Client: The target is a PqqD family protein from Nitrospiraceae, possibly one domain of it: MADCVSTMTVPGTTGTSIDRRELDRIGLRSSPDVQGTTMDGETVLLNLSSGRYYTLNRLGSVIWEHCTGQNTIADIHAAICDRFDVVPSRALDDLIDLINELIQEGLLQQERR

The starting minibinder is: RRRVKVSEKLMKRILLALYVMLEEAIKEGKSEETIEAIKEMIEEIKEEIKNGEFIADDINYAQ

Co-folded model of the target and the binder:
């Protein structure tokens, strides 16, 4: 069964631009103000600056795992496609949506290479 | 801004994850401010469970 339901999706994120022509040059690093713990493949994040907490599902947790400053968006997309049975173009759309949400919430920082 | 209703079961799982987070922070020698922030969130989640308030910020990758 293909169940593409996200329990939390933030469409139309303003102020964040990710140029799809430069995915191999955009790195991602977690904010220093975030504490995270992964349990049974799902992650809880606490933003120390805001006092807000968040949950990530299994795929979001894998993406978060790769946001170390060592991987570009292209690297993460490849890792998702290698590890999961997904349509690459759909996976990229969902990845970029998630990245934008994490940046908007102050959990993730974009680094240009 | 996305706030979603969550089950009591999920809230209790979040609470458990926060206790693990606290233990990890102590073991890793995180600052006193960080450890206190985690403790404060634990107490907030405990109170939300007691009061039946099941709303969380949830960020997920679609499958």

What is the site like?

Consultant: The target offers a strand face carrying Thr37, Met39, Val44, Leu46 and Tyr53, and a largely hydrophobic helical patch including Leu59, Ile63, Leu95 and Leu98. The binder lays two helices on the face, pairs its second strand with target Thr55, and puts its Tyr61 against the patch. Every structure and binding outcome here comes from computation, not experiment.

Client: What does R2M/R3F do?

Consultant: It ranks far lower than the parent sequence. In the binder's first strand, Arg2 rests on target Met8, a contact methionine loses, while position 3 has no lasting partner either way. That hardly explains so large a drop.

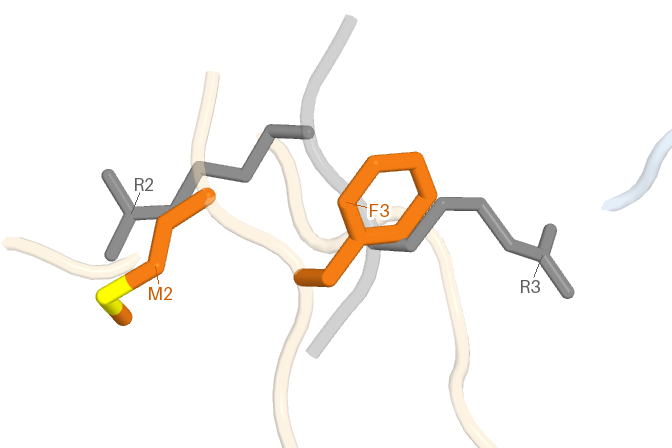
R2M/R3F, with no target residue near enough to draw; close-ups show old side chains gray, new ones orange and target residues blue. Here and below, any dashes link polar atoms that lie close in one sampled model; the description keeps to bonds found in a majority of the models.

Client: And A17M/T34M?

Consultant: This mutant also ranks far lower, and its placement is uncertain. Ala17, in the binder's first helix, sits against target Met39 and Val44; Thr34, in the second, meets target Gln35 and Leu48. Methionine may be too bulky at either spot.

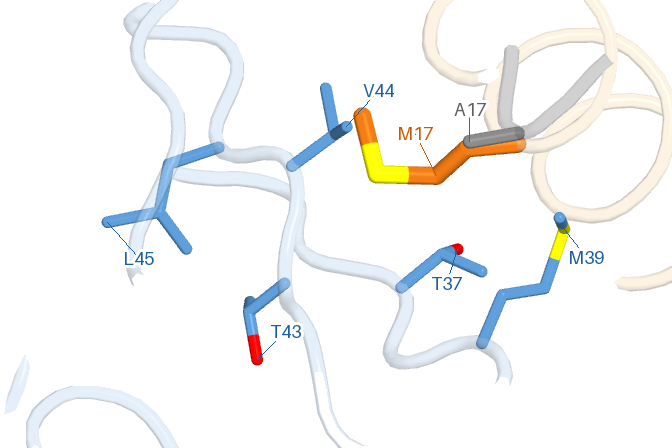
A17M near target Thr37, Met39 and Val44.

Client: What about A56V/D58A?

Consultant: It ranks higher and becomes the parent sequence. In the binder's second strand, Val56 keeps alanine's contact with target Tyr53, while Ala58 gives up a hydrogen bond to target Thr55. Valine's preference for strands may help, but the two effects cannot be separated.

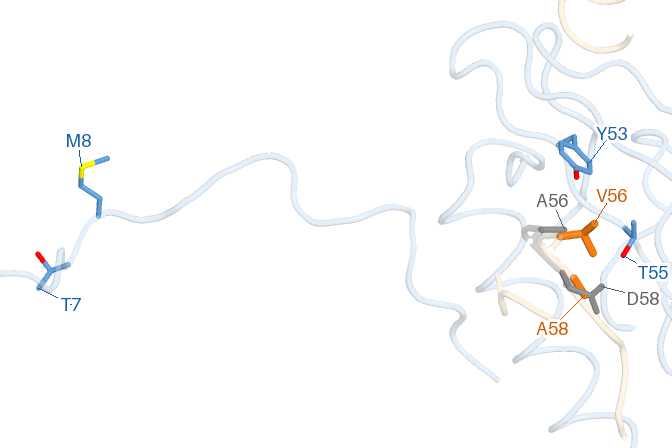
A56V/D58A beside target Tyr53 and Thr55.

Client: How does N60Y/Y61F fare?

Consultant: Lower than the parent sequence. In the binder's tail loop, Tyr60 loses asparagine's hydrogen bond to the target's Asn57 backbone. Phe61 keeps the hydrophobic contacts but, lacking a hydroxyl, drops the bond to the target's Ala91 backbone. Either loss could matter.

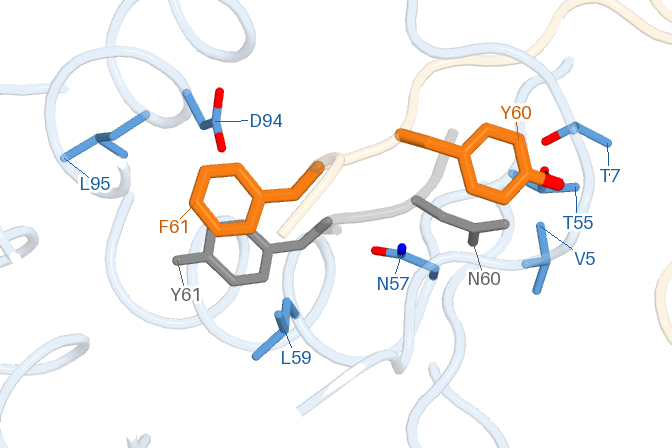
N60Y/Y61F near target Asn57, Leu59, Asp94 and Leu95.

Client: And E24Q/N60D?

Consultant: The mutant ranks higher, so both mutations carry forward. Binder Asp60 preserves the hydrogen bond to the target's Asn57 backbone, while Gln24, in the first helix, loses glutamate's bond to target Thr37 in this model. A carboxylate may be a better acceptor at 60, but the contacts show no clear gain.

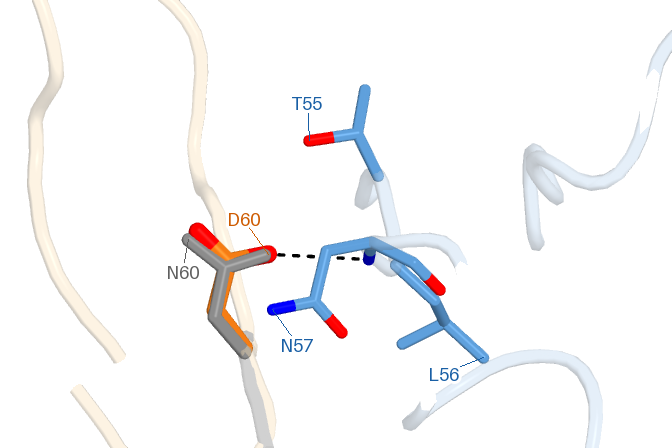
N60D beside target Thr55, Leu56 and Asn57.

Client: What happens with M21D/A58M?

Consultant: The ranking falls far lower. Binder Met21 spreads across target Gln35, Gly36, Thr37, Val44 and Leu46, whereas aspartate offers only a hydrogen bond to Gln35. Met58 does reach target Thr55, but the binder shifts and its Ile14 leaves target Tyr53 and Thr55. A short, charged side chain probably suits this nonpolar surface poorly.

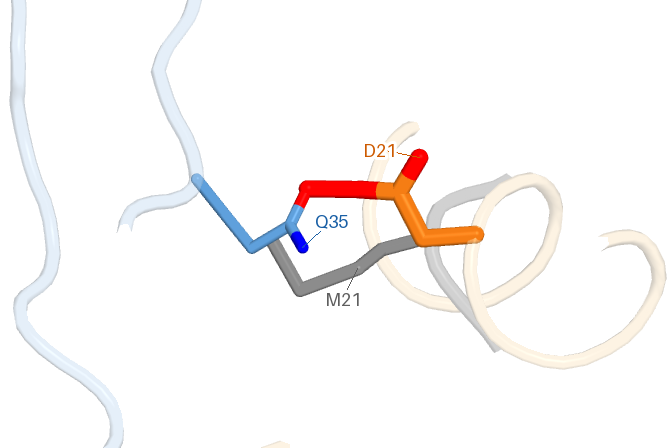
M21D with target Gln35.

Client: And I45Q/A58R/I59R?

Consultant: That ranks far lower too. Binder Ile45 lies against target Tyr53, and Ile59 nestles by target Tyr54, Leu56 and Leu102 while pairing its backbone with Thr55. The binder moves, and none of the new residues holds a contact. Replacing hydrophobic anchors with polar groups is the likely cause.

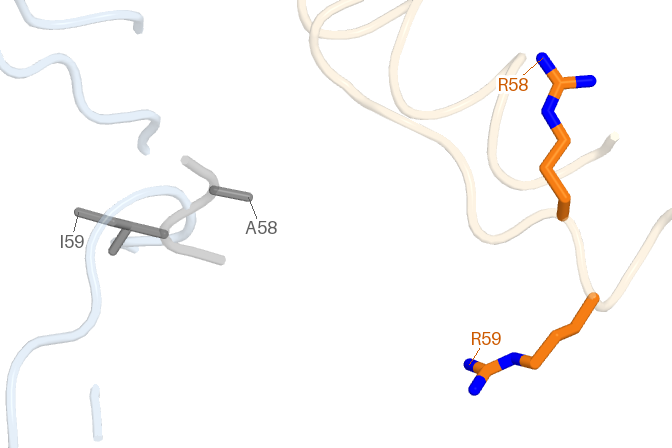
A58R/I59R, with no target residue near enough to draw.

Client: How about I59M/Y61I?

Consultant: It comes out far lower. Binder Met59 retains isoleucine's contacts and adds target Leu107. Ile61, however, loses target Leu95 and Leu98, along with the hydrogen bonds to Asn57 and Ala91. I suspect it cannot fill the ring's space, though Met59 may contribute.

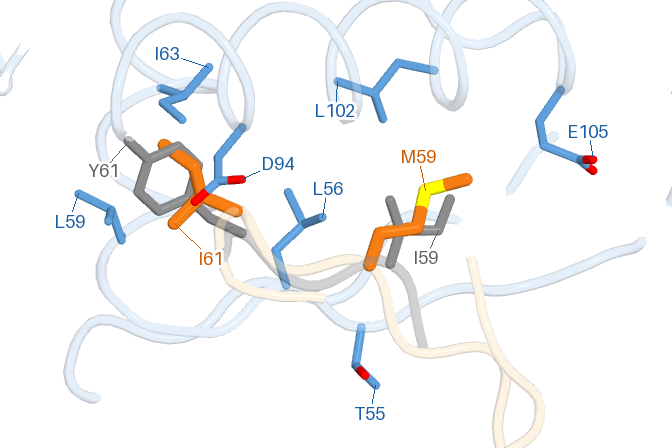
I59M/Y61I among target Leu56, Leu59, Ile63 and Leu102.

Client: What of R13V/V20N/D57Q?

Consultant: The mutant ranks far lower. In the parent sequence, binder Val20 covers target Thr37, and binder Asp57 forms a salt bridge with target Arg52. Both interactions disappear, though Gln57 keeps the strand pairing. The binder shifts, with its Val13 now on Thr37, and no single mutation can be blamed.

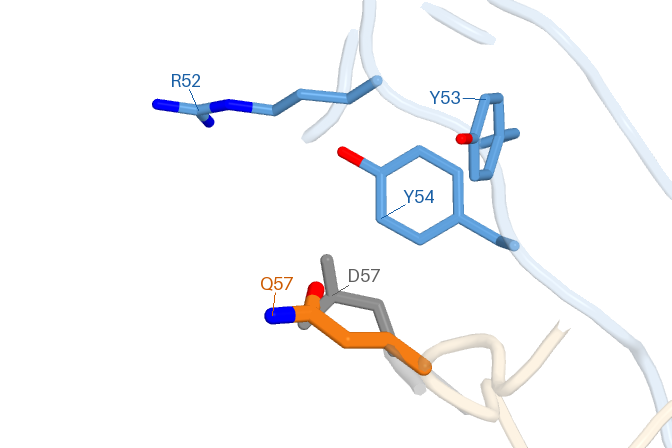
D57Q beside target Arg52, Tyr53 and Tyr54.

Client: And R1S/E33R/A62P?

Consultant: This ranks higher and is the new parent sequence. Binder Ser1 keeps its contacts with target Tyr54 and Glu101. It sacrifices a salt bridge to target Glu105 but removes a positive charge near target Arg52, which may relieve repulsion. Binder Arg33 has no lasting partner, and Pro62 meets target Asp94 as alanine does, perhaps stiffening the tail. Binder Arg13 also gains a salt bridge with target Asp40, so the credit is hard to assign.

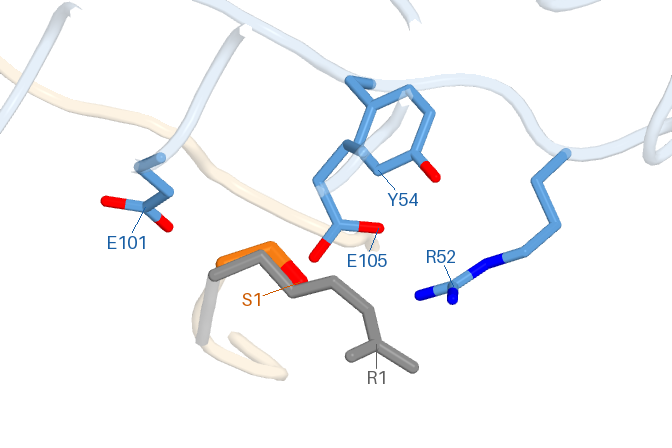
R1S near target Arg52, Tyr54, Glu101 and Glu105.

Client: What does I45K/D60G give?

Consultant: A far lower ranking. Binder Lys45 stays against target Tyr53 and even adds a hydrogen bond, but Gly60 loses the bond to the target's Asn57 backbone. Glycine may loosen the tail, and lysine's charge may be awkward on the aromatic surface.

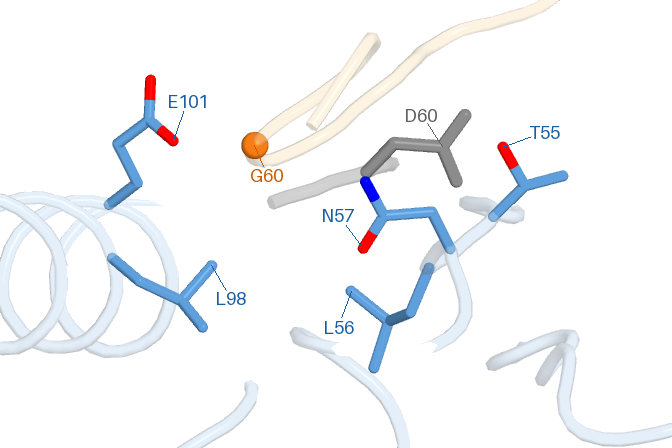
D60G near target Asn57, Leu98 and Glu101.

Client: And I14T/A17R?

Consultant: It ranks far lower, with no reliable docking position. Binder Ile14 covers target Val44, Tyr53 and Thr55, next to the small Ala17. Threonine offers less hydrophobic surface, and arginine, like methionine before it, may crowd position 17.

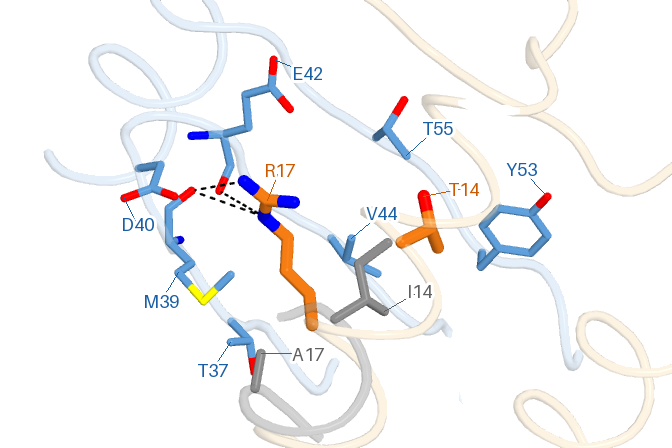
I14T/A17R near target Met39, Val44, Tyr53 and Thr55.

Client: How does R2K/Y61L compare?

Consultant: It ranks lower. Binder Lys2 only grazes target Glu101, as arginine does. Leu61 keeps target Leu59, Asp94 and Leu98 but loses Ile63, Ile80, Leu95 and the bond to Ala91. That again suggests an aliphatic side chain underfills this patch.

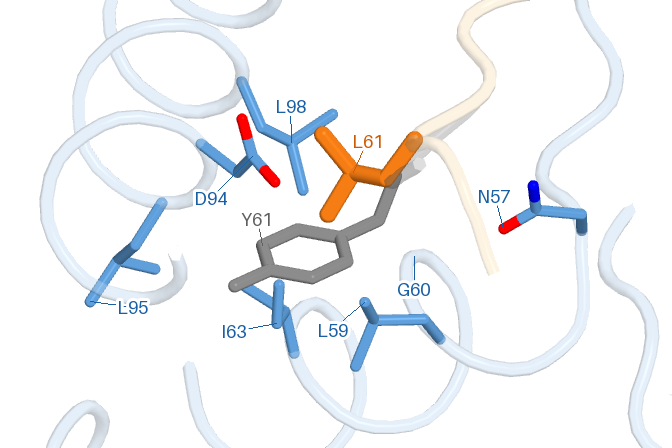
Y61L among target Leu59, Ile63, Leu95 and Leu98.

Client: And E48D/D57S?

Consultant: The ranking is about level, and the parent sequence stays. Binder Asp48 loses only a glancing contact with target Tyr53. Ser57 gives up the salt bridge to target Arg52 but still meets Tyr54 and pairs with Thr55, so that bridge looks dispensable.

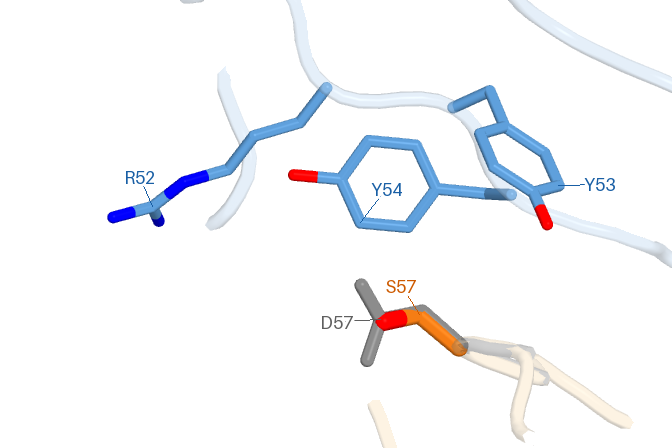
D57S beside target Arg52, Tyr53 and Tyr54.

Client: What about Q24I/I55T/D60R?

Consultant: Far lower. Binder Gln24 hydrogen-bonds to target Thr37 in the current parent sequence, which isoleucine's side chain cannot do. Arg60 loses the bond to the target's Asn57 backbone, and binder position 55 skims target Tyr53 either way. The lost hydrogen bonds may explain it, although a change in the binder's fold is also possible.

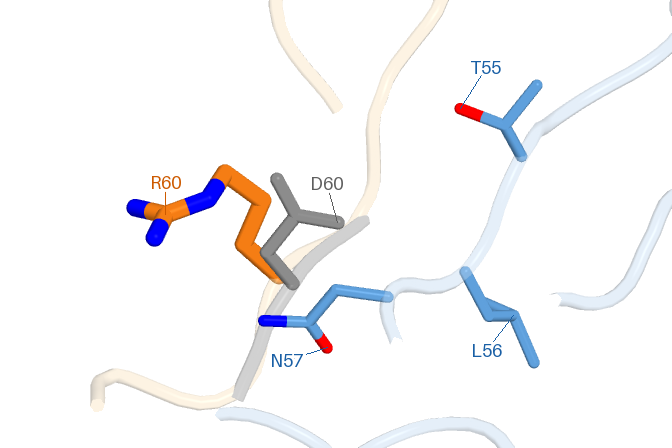
D60R near target Thr55, Leu56 and Asn57.

Client: And D57S/Y61F?

Consultant: It ranks about even and is not kept. Binder Ser57 behaves as before. Phe61 loses target Ile80, Leu98 and the Ala91 bond, yet holds Leu59, Ile63, Asp94 and Leu95. The ring seems to matter more than the hydroxyl. That points toward N60Y in the earlier N60Y/Y61F drop, although the parent sequence differs.

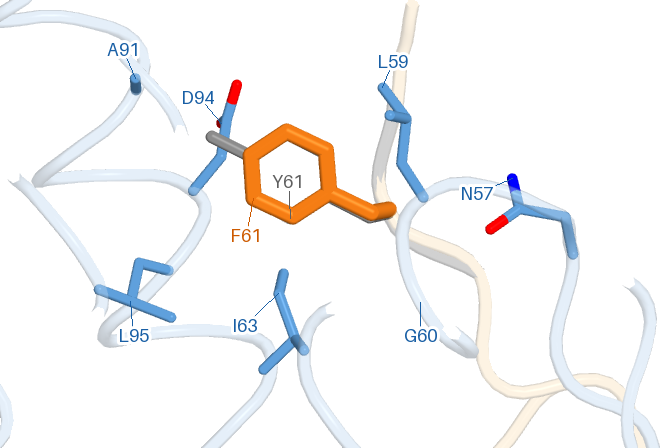
Y61F among target Leu59, Ile63, Ala91 and Leu95.

Client: How does I14A/D57S/Q63N do?

Consultant: This mutant ranks far lower. Binder Ala14 loses target Tyr53 and Thr55 and scarcely reaches Val44. With D57S tolerated in other mutants and the binder's last residue peripheral either way, lost bulk at 14 is the likeliest cause. New contacts from binder Leu18 and Ile38 do not make up for it.

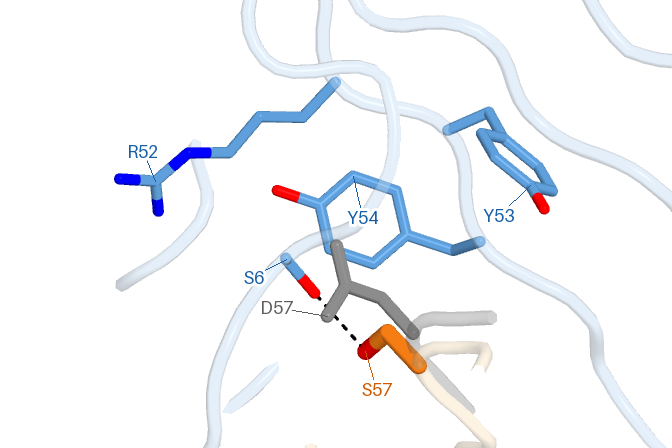
D57S with target Ser6, Arg52, Tyr53 and Tyr54.

Client: And I59R/D60N?

Consultant: It ranks far lower. Binder Arg59 abandons isoleucine's hydrophobic contacts and strand pairing, ending up near the like-charged target Arg52. Binder Asn60 moves from target Asn57 to Tyr53, and contacts at binder Ser1 and Arg13 vanish. Since Asn60 holds its place in the starting design, the arginine is the stronger suspect.

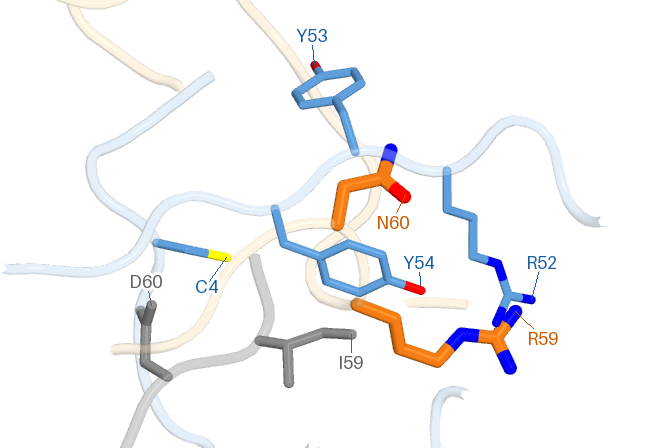
I59R/D60N near target Arg52, Tyr53 and Tyr54.

Client: Which design is best overall?

Consultant: The one combining A56V/D58A, E24Q/N60D and R1S/E33R/A62P. It ranks far higher than the start, with a confidently predicted interface: SRRVKVSEKLMKRILLALYVMLEQAIKEGKSERTIEAIKEMIEEIKEEIKNGEFIVDAIDYPQ

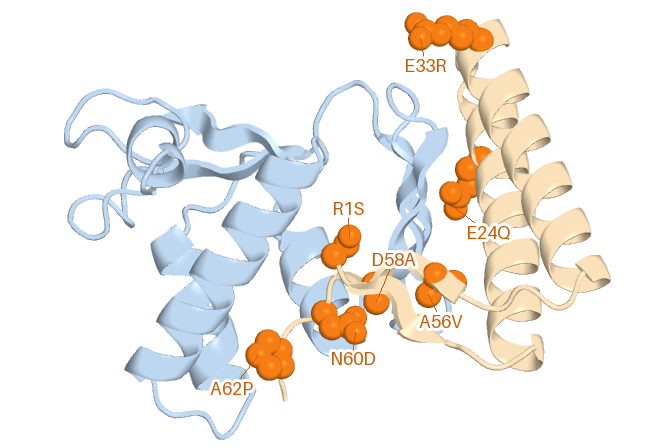
The final complex, with the target pale blue, the binder pale orange and side chains that differ from the start as orange spheres.

Client: So what does this target want from a binder?

Consultant: The predictions favor hydrophobic cover over its strand face, supplied by binder Ile14, Val20, Met21, Met41 and Ile45, with a small residue at 17 against target Met39 and Val44. They also favor a strand paired with target Thr55, carrying a hydrophobic side chain at 59 near target Leu56 and Leu102.

In the binder's tail, they prefer a short hydrogen-bond acceptor at 60, aspartate or asparagine, for the target's Asn57 backbone, then an aromatic ring at 61 for the helical patch. The salt bridge from binder position 57 appears optional, and dropping the positive charge near target Arg52 may help.

They argue against shrinking binder position 14, enlarging 17, placing charges at 21, 45 or 59, and making 61 aliphatic. Because every mutant combines mutations, these preferences remain inferences about individual positions.